# Tuning a nanobody against a DUF2007 domain-containing protein

The target is a DUF2007 domain-containing protein from Bacteroidota.

Target sequence: MSETTRIYTGPTLIAKGLVARLNEIGISPIERNDHDSSLKAGFTMSIANQTMIFIRKDEMEKAKSTIDEFLVEIGE

Starting nanobody, numbered sequentially rather than by an antibody scheme: QLQLVESGGGLVQAGGSMRLSCAASGSIRNKAMGWHRQAPGKQRELVAAIFDDFTYYDDSVKGRFTISRDNTKNTVYLQMNSLKVEDTAVYYCARLSGSYNYVLYWGQGTQVTVSS

Structure prediction before any mutation:
Amino acid sequence: MSETTRIYTGPTLIAKGLVARLNEIGISPIERNDHDSSLKAGFTMSIANQTMIFIRKDEMEKAKSTIDEFLVEIGE
Amino acid sequence: QLQLVESGGGLVQAGGSMRLSCAASGSIRNKAMGWHRQAPGKQRELVAAIFDDFTYYDDSVKGRFTISRDNTKNTVYLQMNSLKVEDTAVYYCARLSGSYNYVLYWGQGTQVTVSS
């Protein structure tokens, strides 16, 4: 069984987009959501709950271009 | 850098509708965009956000507000229906960070006033 690695951490809304792209190439990533009540405070620093996305290390070769393209497209 | 310009605000009666537009100076394709609002004496709060076809709405506006985008026009919209006096605020368009929960760019805001 391959170890997993975290490939993304960020707003849940955006994480959903990465998951959808990985599903299109046959990868079912692991999602871990962090609930944070401060996200409802209306401060300019928070927009949604955060989500971490993990894939198996043996999936990385297949996923790498998809992940890299996604990160470029969201402007980070 | 990205410039955001809101339009469509104004005075509207309670129960009415209004559509806000946000024109971006560059591509918004694959960018997370949102609308925030700030009522007098309150902190700025997230109202709605959109990324791809995924949307988020604050509970206070669900079923009444709809966020949408037109990537060919680099424009984000907020359709506001069944408006209430408590929706009165300055509404800001925002380009949201993809890696951290904060706003990268703000528009200058447009006033929405809902009268009873």

Every structure and every effect on binding described here is a computed prediction, not a measurement.

## The CDR2 and CDR3 loops

Is predicted binding to the target enhanced by the Tyr56Trp/Tyr102Glu candidate?

Result: Yes, enhanced. In CDR2, Tyr56 grazes target Leu13 and Ile47, while the larger Trp56 grazes only Leu13. In CDR3, position 102 brushes target Met45 before and after. Elsewhere, binder Arg95 gains a hydrogen bond to the backbone of target Glu76, and binder Lys31 loses one to the backbone of target Glu73. These contacts do not clearly explain the gain or assign it to either edit. Both are carried forward in the working design, the best candidate so far.

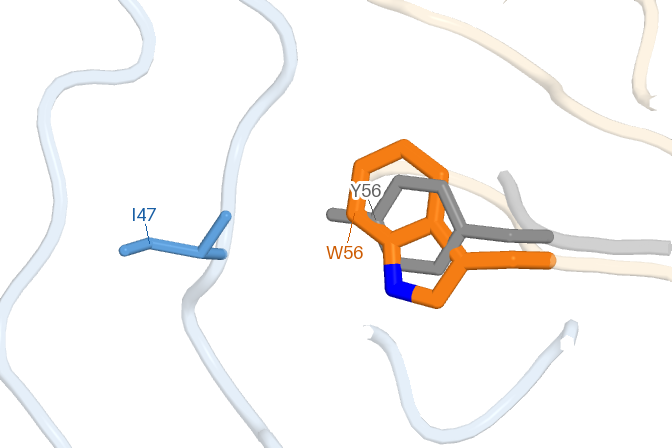
Tyr56Trp beside target Ile47, with the old side chain gray, the new one orange and the target blue. In every panel, a dashed line is a polar contact in that particular model; the text goes by what most predictions agree on, which may be fewer bonds.

Does Phe54Ile/Asn101His retain, exceed or fall short of the working design's predicted binding?

Result: It falls short. In CDR2, Phe54 lies against Leu13, Lys16 and Gly17 of a target helix, and isoleucine loses the Gly17 contact. In CDR3, His101 rests on target Pro11, Ser46 and Ile47, where asparagine makes only light contacts. Binder Arg95 also loses its bond to target Glu76. Glycine leaves a flat spot on a helix that may suit a ring better than a branched side chain, though either edit could be responsible.

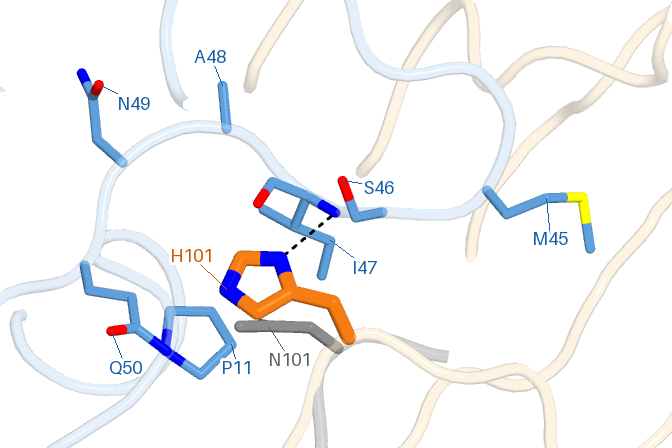
Asn101His among target residues including Pro11, Ser46 and Ile47.

What does Ala49Val/Phe54Lys do to predicted affinity for the target?

Result: It lowers it sharply. In the working design, Ala49 of CDR2 only skims target Leu13, while Phe54 covers the helix. The candidate cannot be placed reliably on the target, so its contacts are unknown. Trading a ring for a positive charge near target Lys16 is a plausible cost, but the bulkier valine may also contribute.

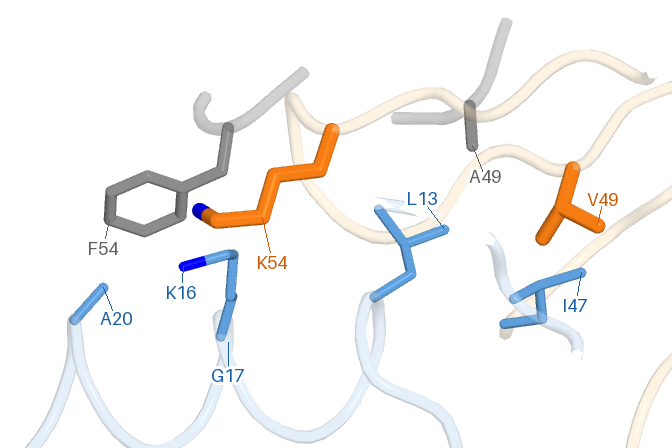
Ala49Val/Phe54Lys with target Leu13, Lys16, Gly17, Ala20 and Ile47.

## Along CDR3

Is predicted binding gained or reduced with Val103Thr?

Result: Neither; it is about the same. Val103 lightly touches target Phe43, and the similarly shaped but polar threonine has no lasting contact. Binder Lys31 regains its bond to the target Glu73 backbone, while framework Leu46 of the binder comes away from target Met45. The light touch on Phe43 seems to matter little, and the working design keeps valine.

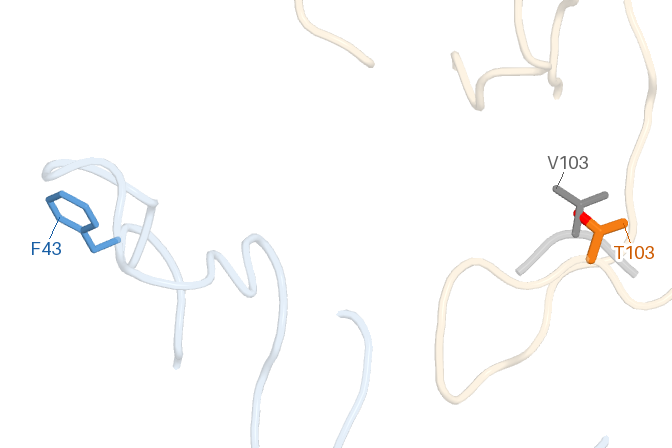
Val103Thr beside target Phe43.

How would you characterise the impact of Ser97Met/Ser99Tyr on the modelled bound state?

Result: It is essentially unaltered. Position 97 swaps a glancing contact with target Met45 for one with Pro11. Tyr99 settles against target Leu71 and Ile74, where serine only grazes Ile74, and binder Ala32 gains contact with target Ile14. Extra contact does not automatically improve a design, and neither edit is kept.

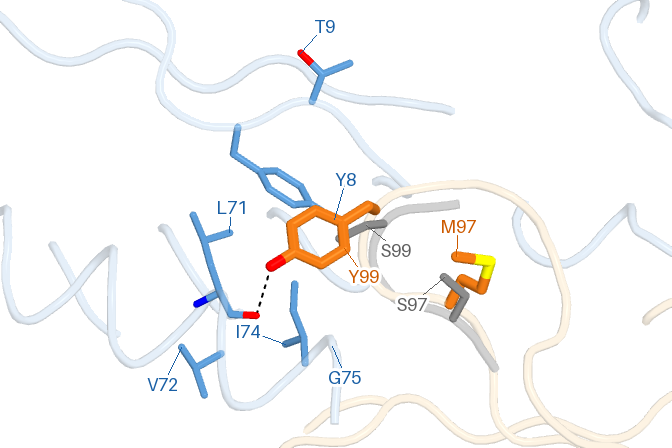
Ser97Met/Ser99Tyr with target residues including Tyr8, Leu71 and Ile74.

Is predicted binding enhanced by Ser99Ala?

Result: No, it is essentially unaltered. Alanine brushes target Ile74 just as serine does, which suggests that the serine hydroxyl contributes little here. The working design keeps Ser99.

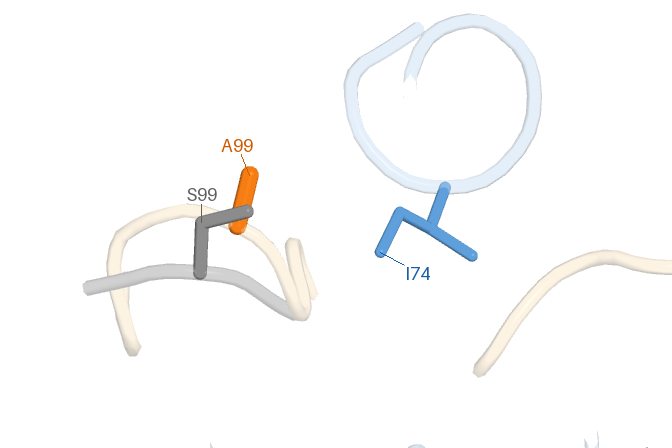
Ser99Ala beside target Ile74.

## The target helix around Gly17

Does Phe54Asp/Glu102Tyr retain, exceed or fall short of the working design's predicted binding?

Result: It falls far short. No dependable bound arrangement emerges. Aspartate puts a short, charged group in place of the ring that covers target Leu13, Lys16 and Gly17, while position 102, which only skims target Met45, returns to its starting residue. Losing the ring is the likelier cause, although the pair does not isolate it.

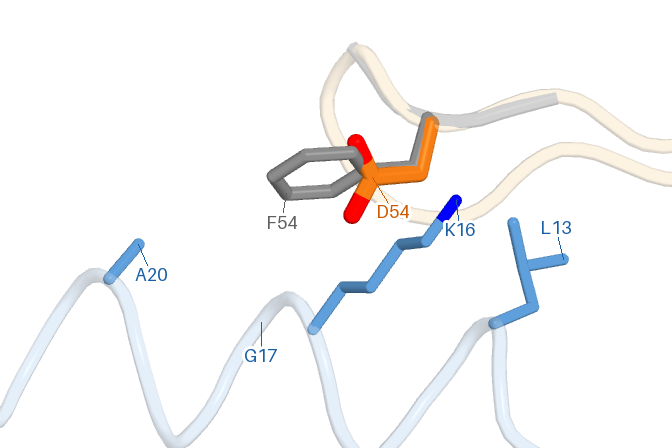
Phe54Asp laid onto the earlier design's pose, with target Leu13, Lys16, Gly17 and Ala20.

What does Phe54Asp/Trp56Tyr do to predicted affinity?

Result: It lowers it. Asp54 only grazes target Leu13 and Lys16 and misses Gly17. Tyr56 rests against target Ile47, in place of tryptophan's light touch on Leu13. Other contacts lapse too: binder Asn30 with target Glu73, binder Leu46 with target Met45, and binder Arg95 with target Glu76. Aspartate might seem a natural partner for Lys16, but no salt bridge appears, and it probably covers the helix too poorly.

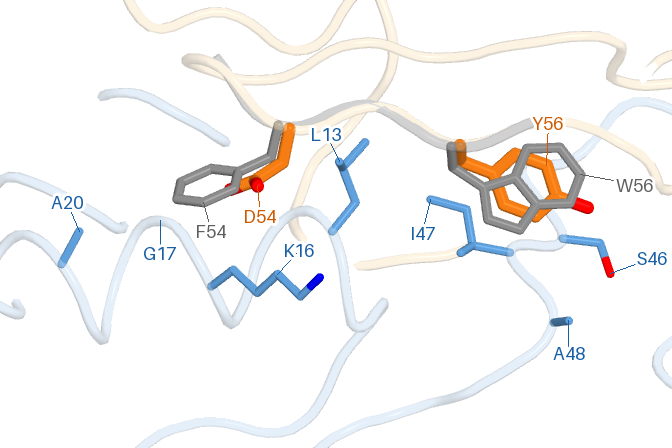
Phe54Asp/Trp56Tyr with target residues including Leu13, Lys16, Gly17 and Ile47.

Is predicted binding gained or reduced with Phe54Trp?

Result: Reduced. This edit stands alone, so the loss belongs to position 54. The candidate's placement is too uncertain to compare its contacts with phenylalanine's. Being aromatic is evidently not enough, and the larger double ring may fit poorly over target Gly17.

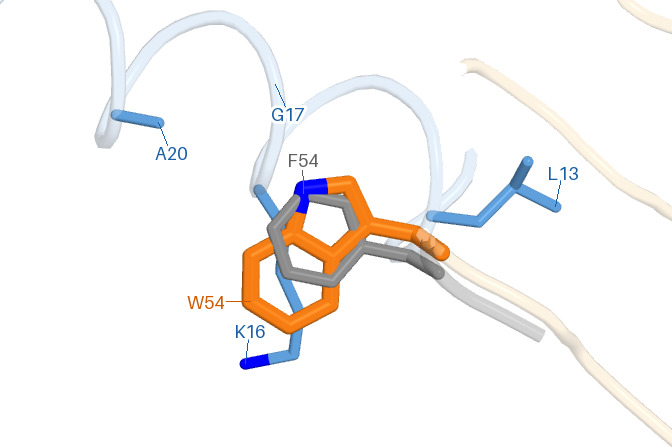
Phe54Trp with target Leu13, Lys16, Gly17 and Ala20.

How would you characterise the impact of Ile50Leu/Phe54Tyr on the modelled bound state?

Result: It is destabilised. Position 50 in CDR2 skims target Leu13 with either side chain. Tyr54 keeps target Leu13 and Lys16 but loses Gly17, and the binder shifts on the target. The added hydroxyl may be hard to accommodate, or Leu50 may reshape the loop.

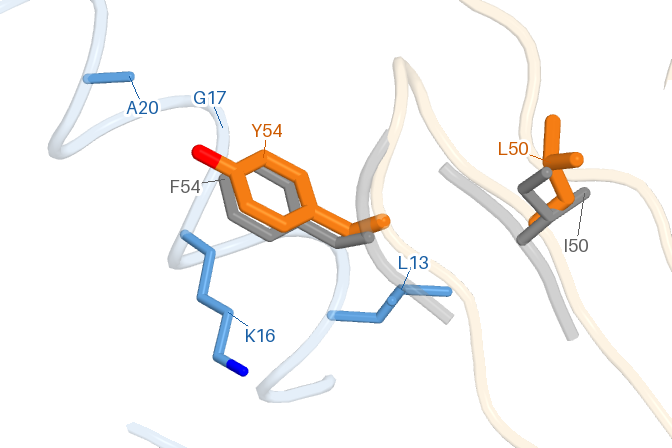
Ile50Leu/Phe54Tyr with target Leu13, Lys16, Gly17 and Ala20.

Is predicted binding enhanced by Lys31Asp/Phe54Leu?

Result: No, it is greatly diminished. In the working design, Lys31 of CDR1 lies against target Glu76, so aspartate would bring like charges together. Leucine keeps position 54 hydrophobic but lacks a flat face for the helix. Either could hurt, and with no trustworthy complex to inspect, both explanations remain inferences. Lys31 and Phe54 stay.

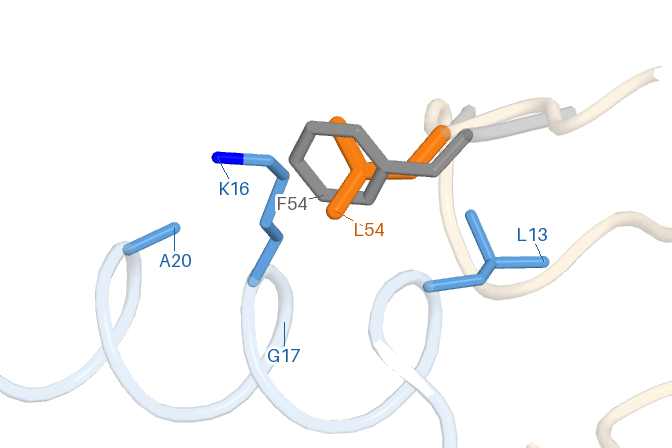
Phe54Leu with target Leu13, Lys16, Gly17 and Ala20.

## Around target Pro11, Ile47 and Arg21

Does Asn101Met retain, exceed or fall short of the working design's predicted binding?

Result: It exceeds it. Asn101 in CDR3 hovers near target Pro11, Thr44, Met45, Ile47 and Gln50, whereas methionine nestles against Pro11 and Ile47. A flexible, nonpolar side chain probably suits these hydrophobic residues better than an amide does. The binder also shifts, its Leu46 leaving target Met45 and its Phe54 easing off target Leu13. Met101 joins the working design.

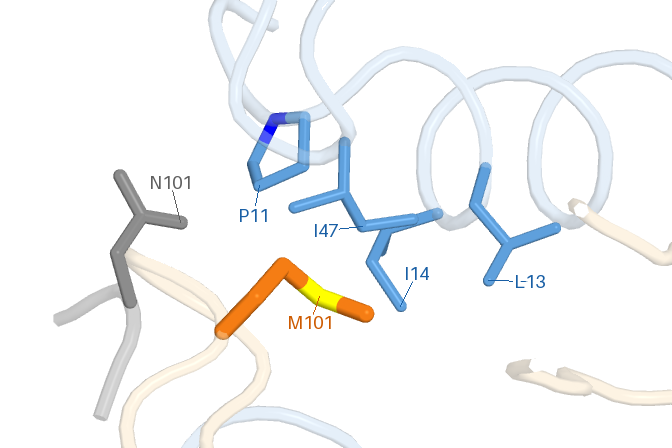
Asn101Met with the old binder laid onto the new pose, near target Pro11, Leu13, Ile14 and Ile47.

What does Trp56Tyr do to predicted affinity?

Result: It lowers it. Both rings at this CDR2 position lie against target Ile47, so the contacts alone do not explain the difference; tryptophan's broader surface may cover it better. This lone reversal shows that the predictions prefer Trp56 in the present design, and it stays.

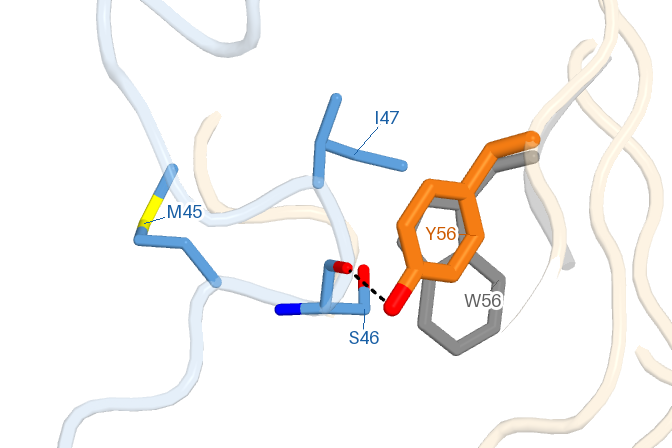
Trp56Tyr beside target Met45, Ser46 and Ile47.

Is predicted binding gained or reduced with Ile50Phe?

Result: Reduced. Despite its size, phenylalanine only grazes target Leu13, as isoleucine does, and binder Phe54 loses a contact with target Ala20. The added bulk may disturb how CDR2 sits on the helix, and the edit is dropped.

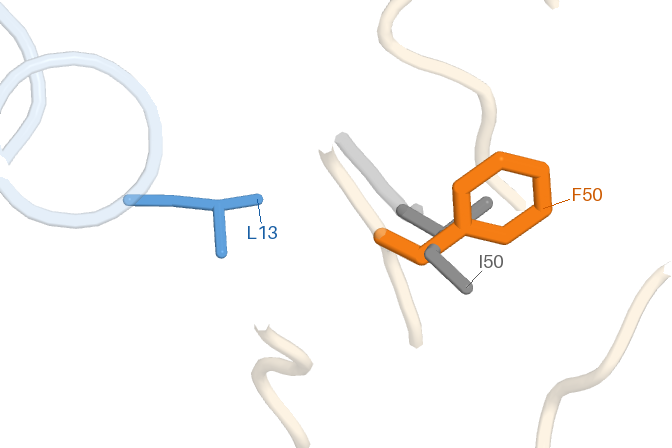
Ile50Phe beside target Leu13.

How would you characterise the impact of Asn30His/Tyr100Leu on the modelled bound state?

Result: It is stabilised. In CDR1, His30 preserves asparagine's hydrogen bond to target Arg21 and its contact with Glu73. In CDR3, Tyr100 only brushes target Pro11, while Leu100 tucks in among Pro11, Leu13, Ile14 and Ile47. Binder Lys31 gains a bond to the target Glu73 backbone, and binder Met101 gives up target Pro11. Leucine's fit in this hydrophobic patch is the likeliest explanation, but neither edit is tested alone. Both enter the working design.

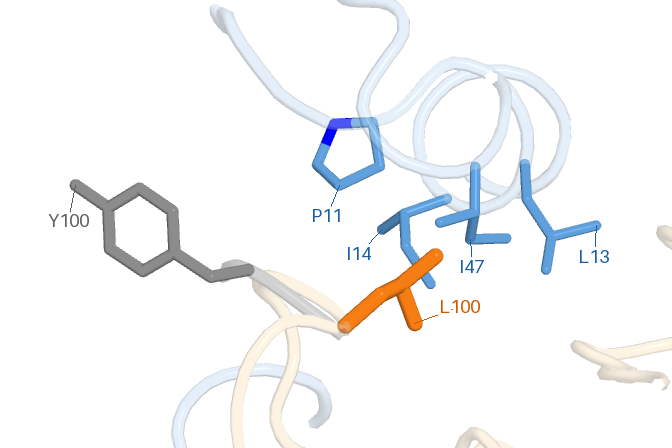
Tyr100Leu among target Pro11, Leu13, Ile14 and Ile47.

Is predicted binding enhanced by Asp52Met/Trp56Phe?

Result: No, diminished. In CDR2, Asp52 forms a salt bridge with target Arg21, which methionine exchanges for contact with Gly17. Phe56 rests on target Ser46 and Ile47 but lacks tryptophan's hydrogen bond to Ser46. Binder His30 switches its hydrogen bond from target Arg21 to Glu73, binder Lys31 loses its bond to target Glu73, and binder Arg95 gains one to the target Ile74 backbone. Losing the polar links to Arg21 and Ser46 probably outweighs the gains, and neither edit is kept.

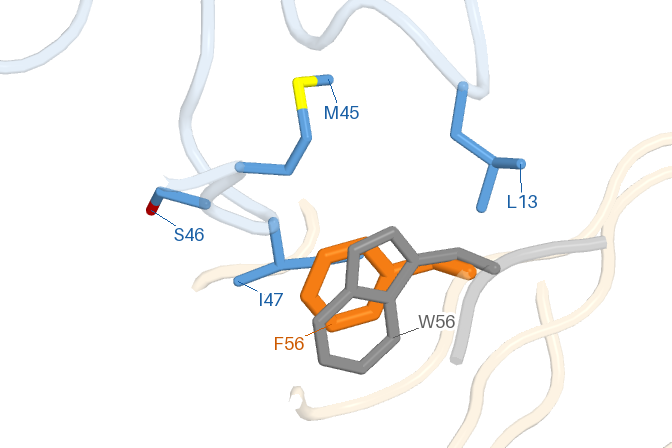
Trp56Phe with target Leu13, Met45, Ser46 and Ile47.

## The whole interface

The best design overall carries Asn30His/Tyr56Trp/Tyr100Leu/Asn101Met/Tyr102Glu. Its predicted binding is far better than the starting nanobody's, and its interface is modelled with confidence.

Final sequence: QLQLVESGGGLVQAGGSMRLSCAASGSIRHKAMGWHRQAPGKQRELVAAIFDDFTWYDDSVKGRFTISRDNTKNTVYLQMNSLKVEDTAVYYCARLSGSLMEVLYWGQGTQVTVSS

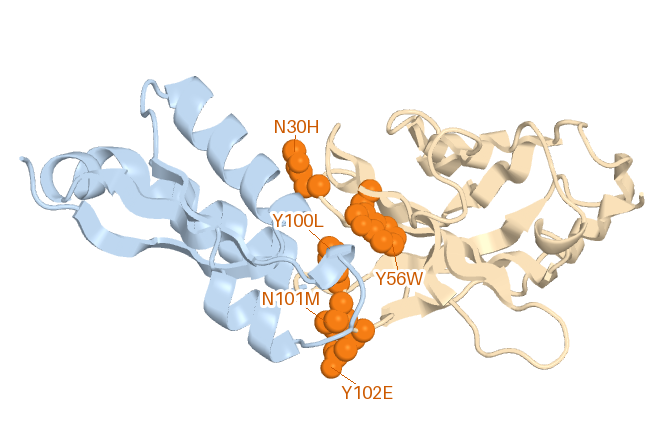
The final complex, with the target pale blue, the binder pale orange and side chains that differ from the start as orange spheres.

The predictions favor a binder that covers the target helix around Gly17 with flat, nonpolar rings. Phe51, never varied here, contacts target Leu13, Ile14, Gly17, Phe70 and Ile74, while Phe54 covers target Lys16, Gly17 and Ala20. Nearby, they favor hydrophobic side chains around target Ile47: tryptophan at 56, which also bonds to target Ser46, leucine at 100, and methionine at 101, which ends up against target Ala48. Binder Leu46 adds a framework contact with Ile47.

Polar links complete the favored interface. Binder Asp52 and His30 offer target Arg21 a negative charge and a hydrogen-bond partner, while binder Lys31 and Arg95 bond to the backbone of target Glu73 and Glu76, respectively.

The predictions argue against replacing Phe54: every candidate that does so fares worse, although only tryptophan is tested alone. They also disfavor a bulky ring at 50, a smaller ring at 56 and, on the weaker evidence of paired edits, an acid at 31 or the loss of the acid at 52. The edits tried at binder positions 97, 99 and 103 make little difference to predicted binding.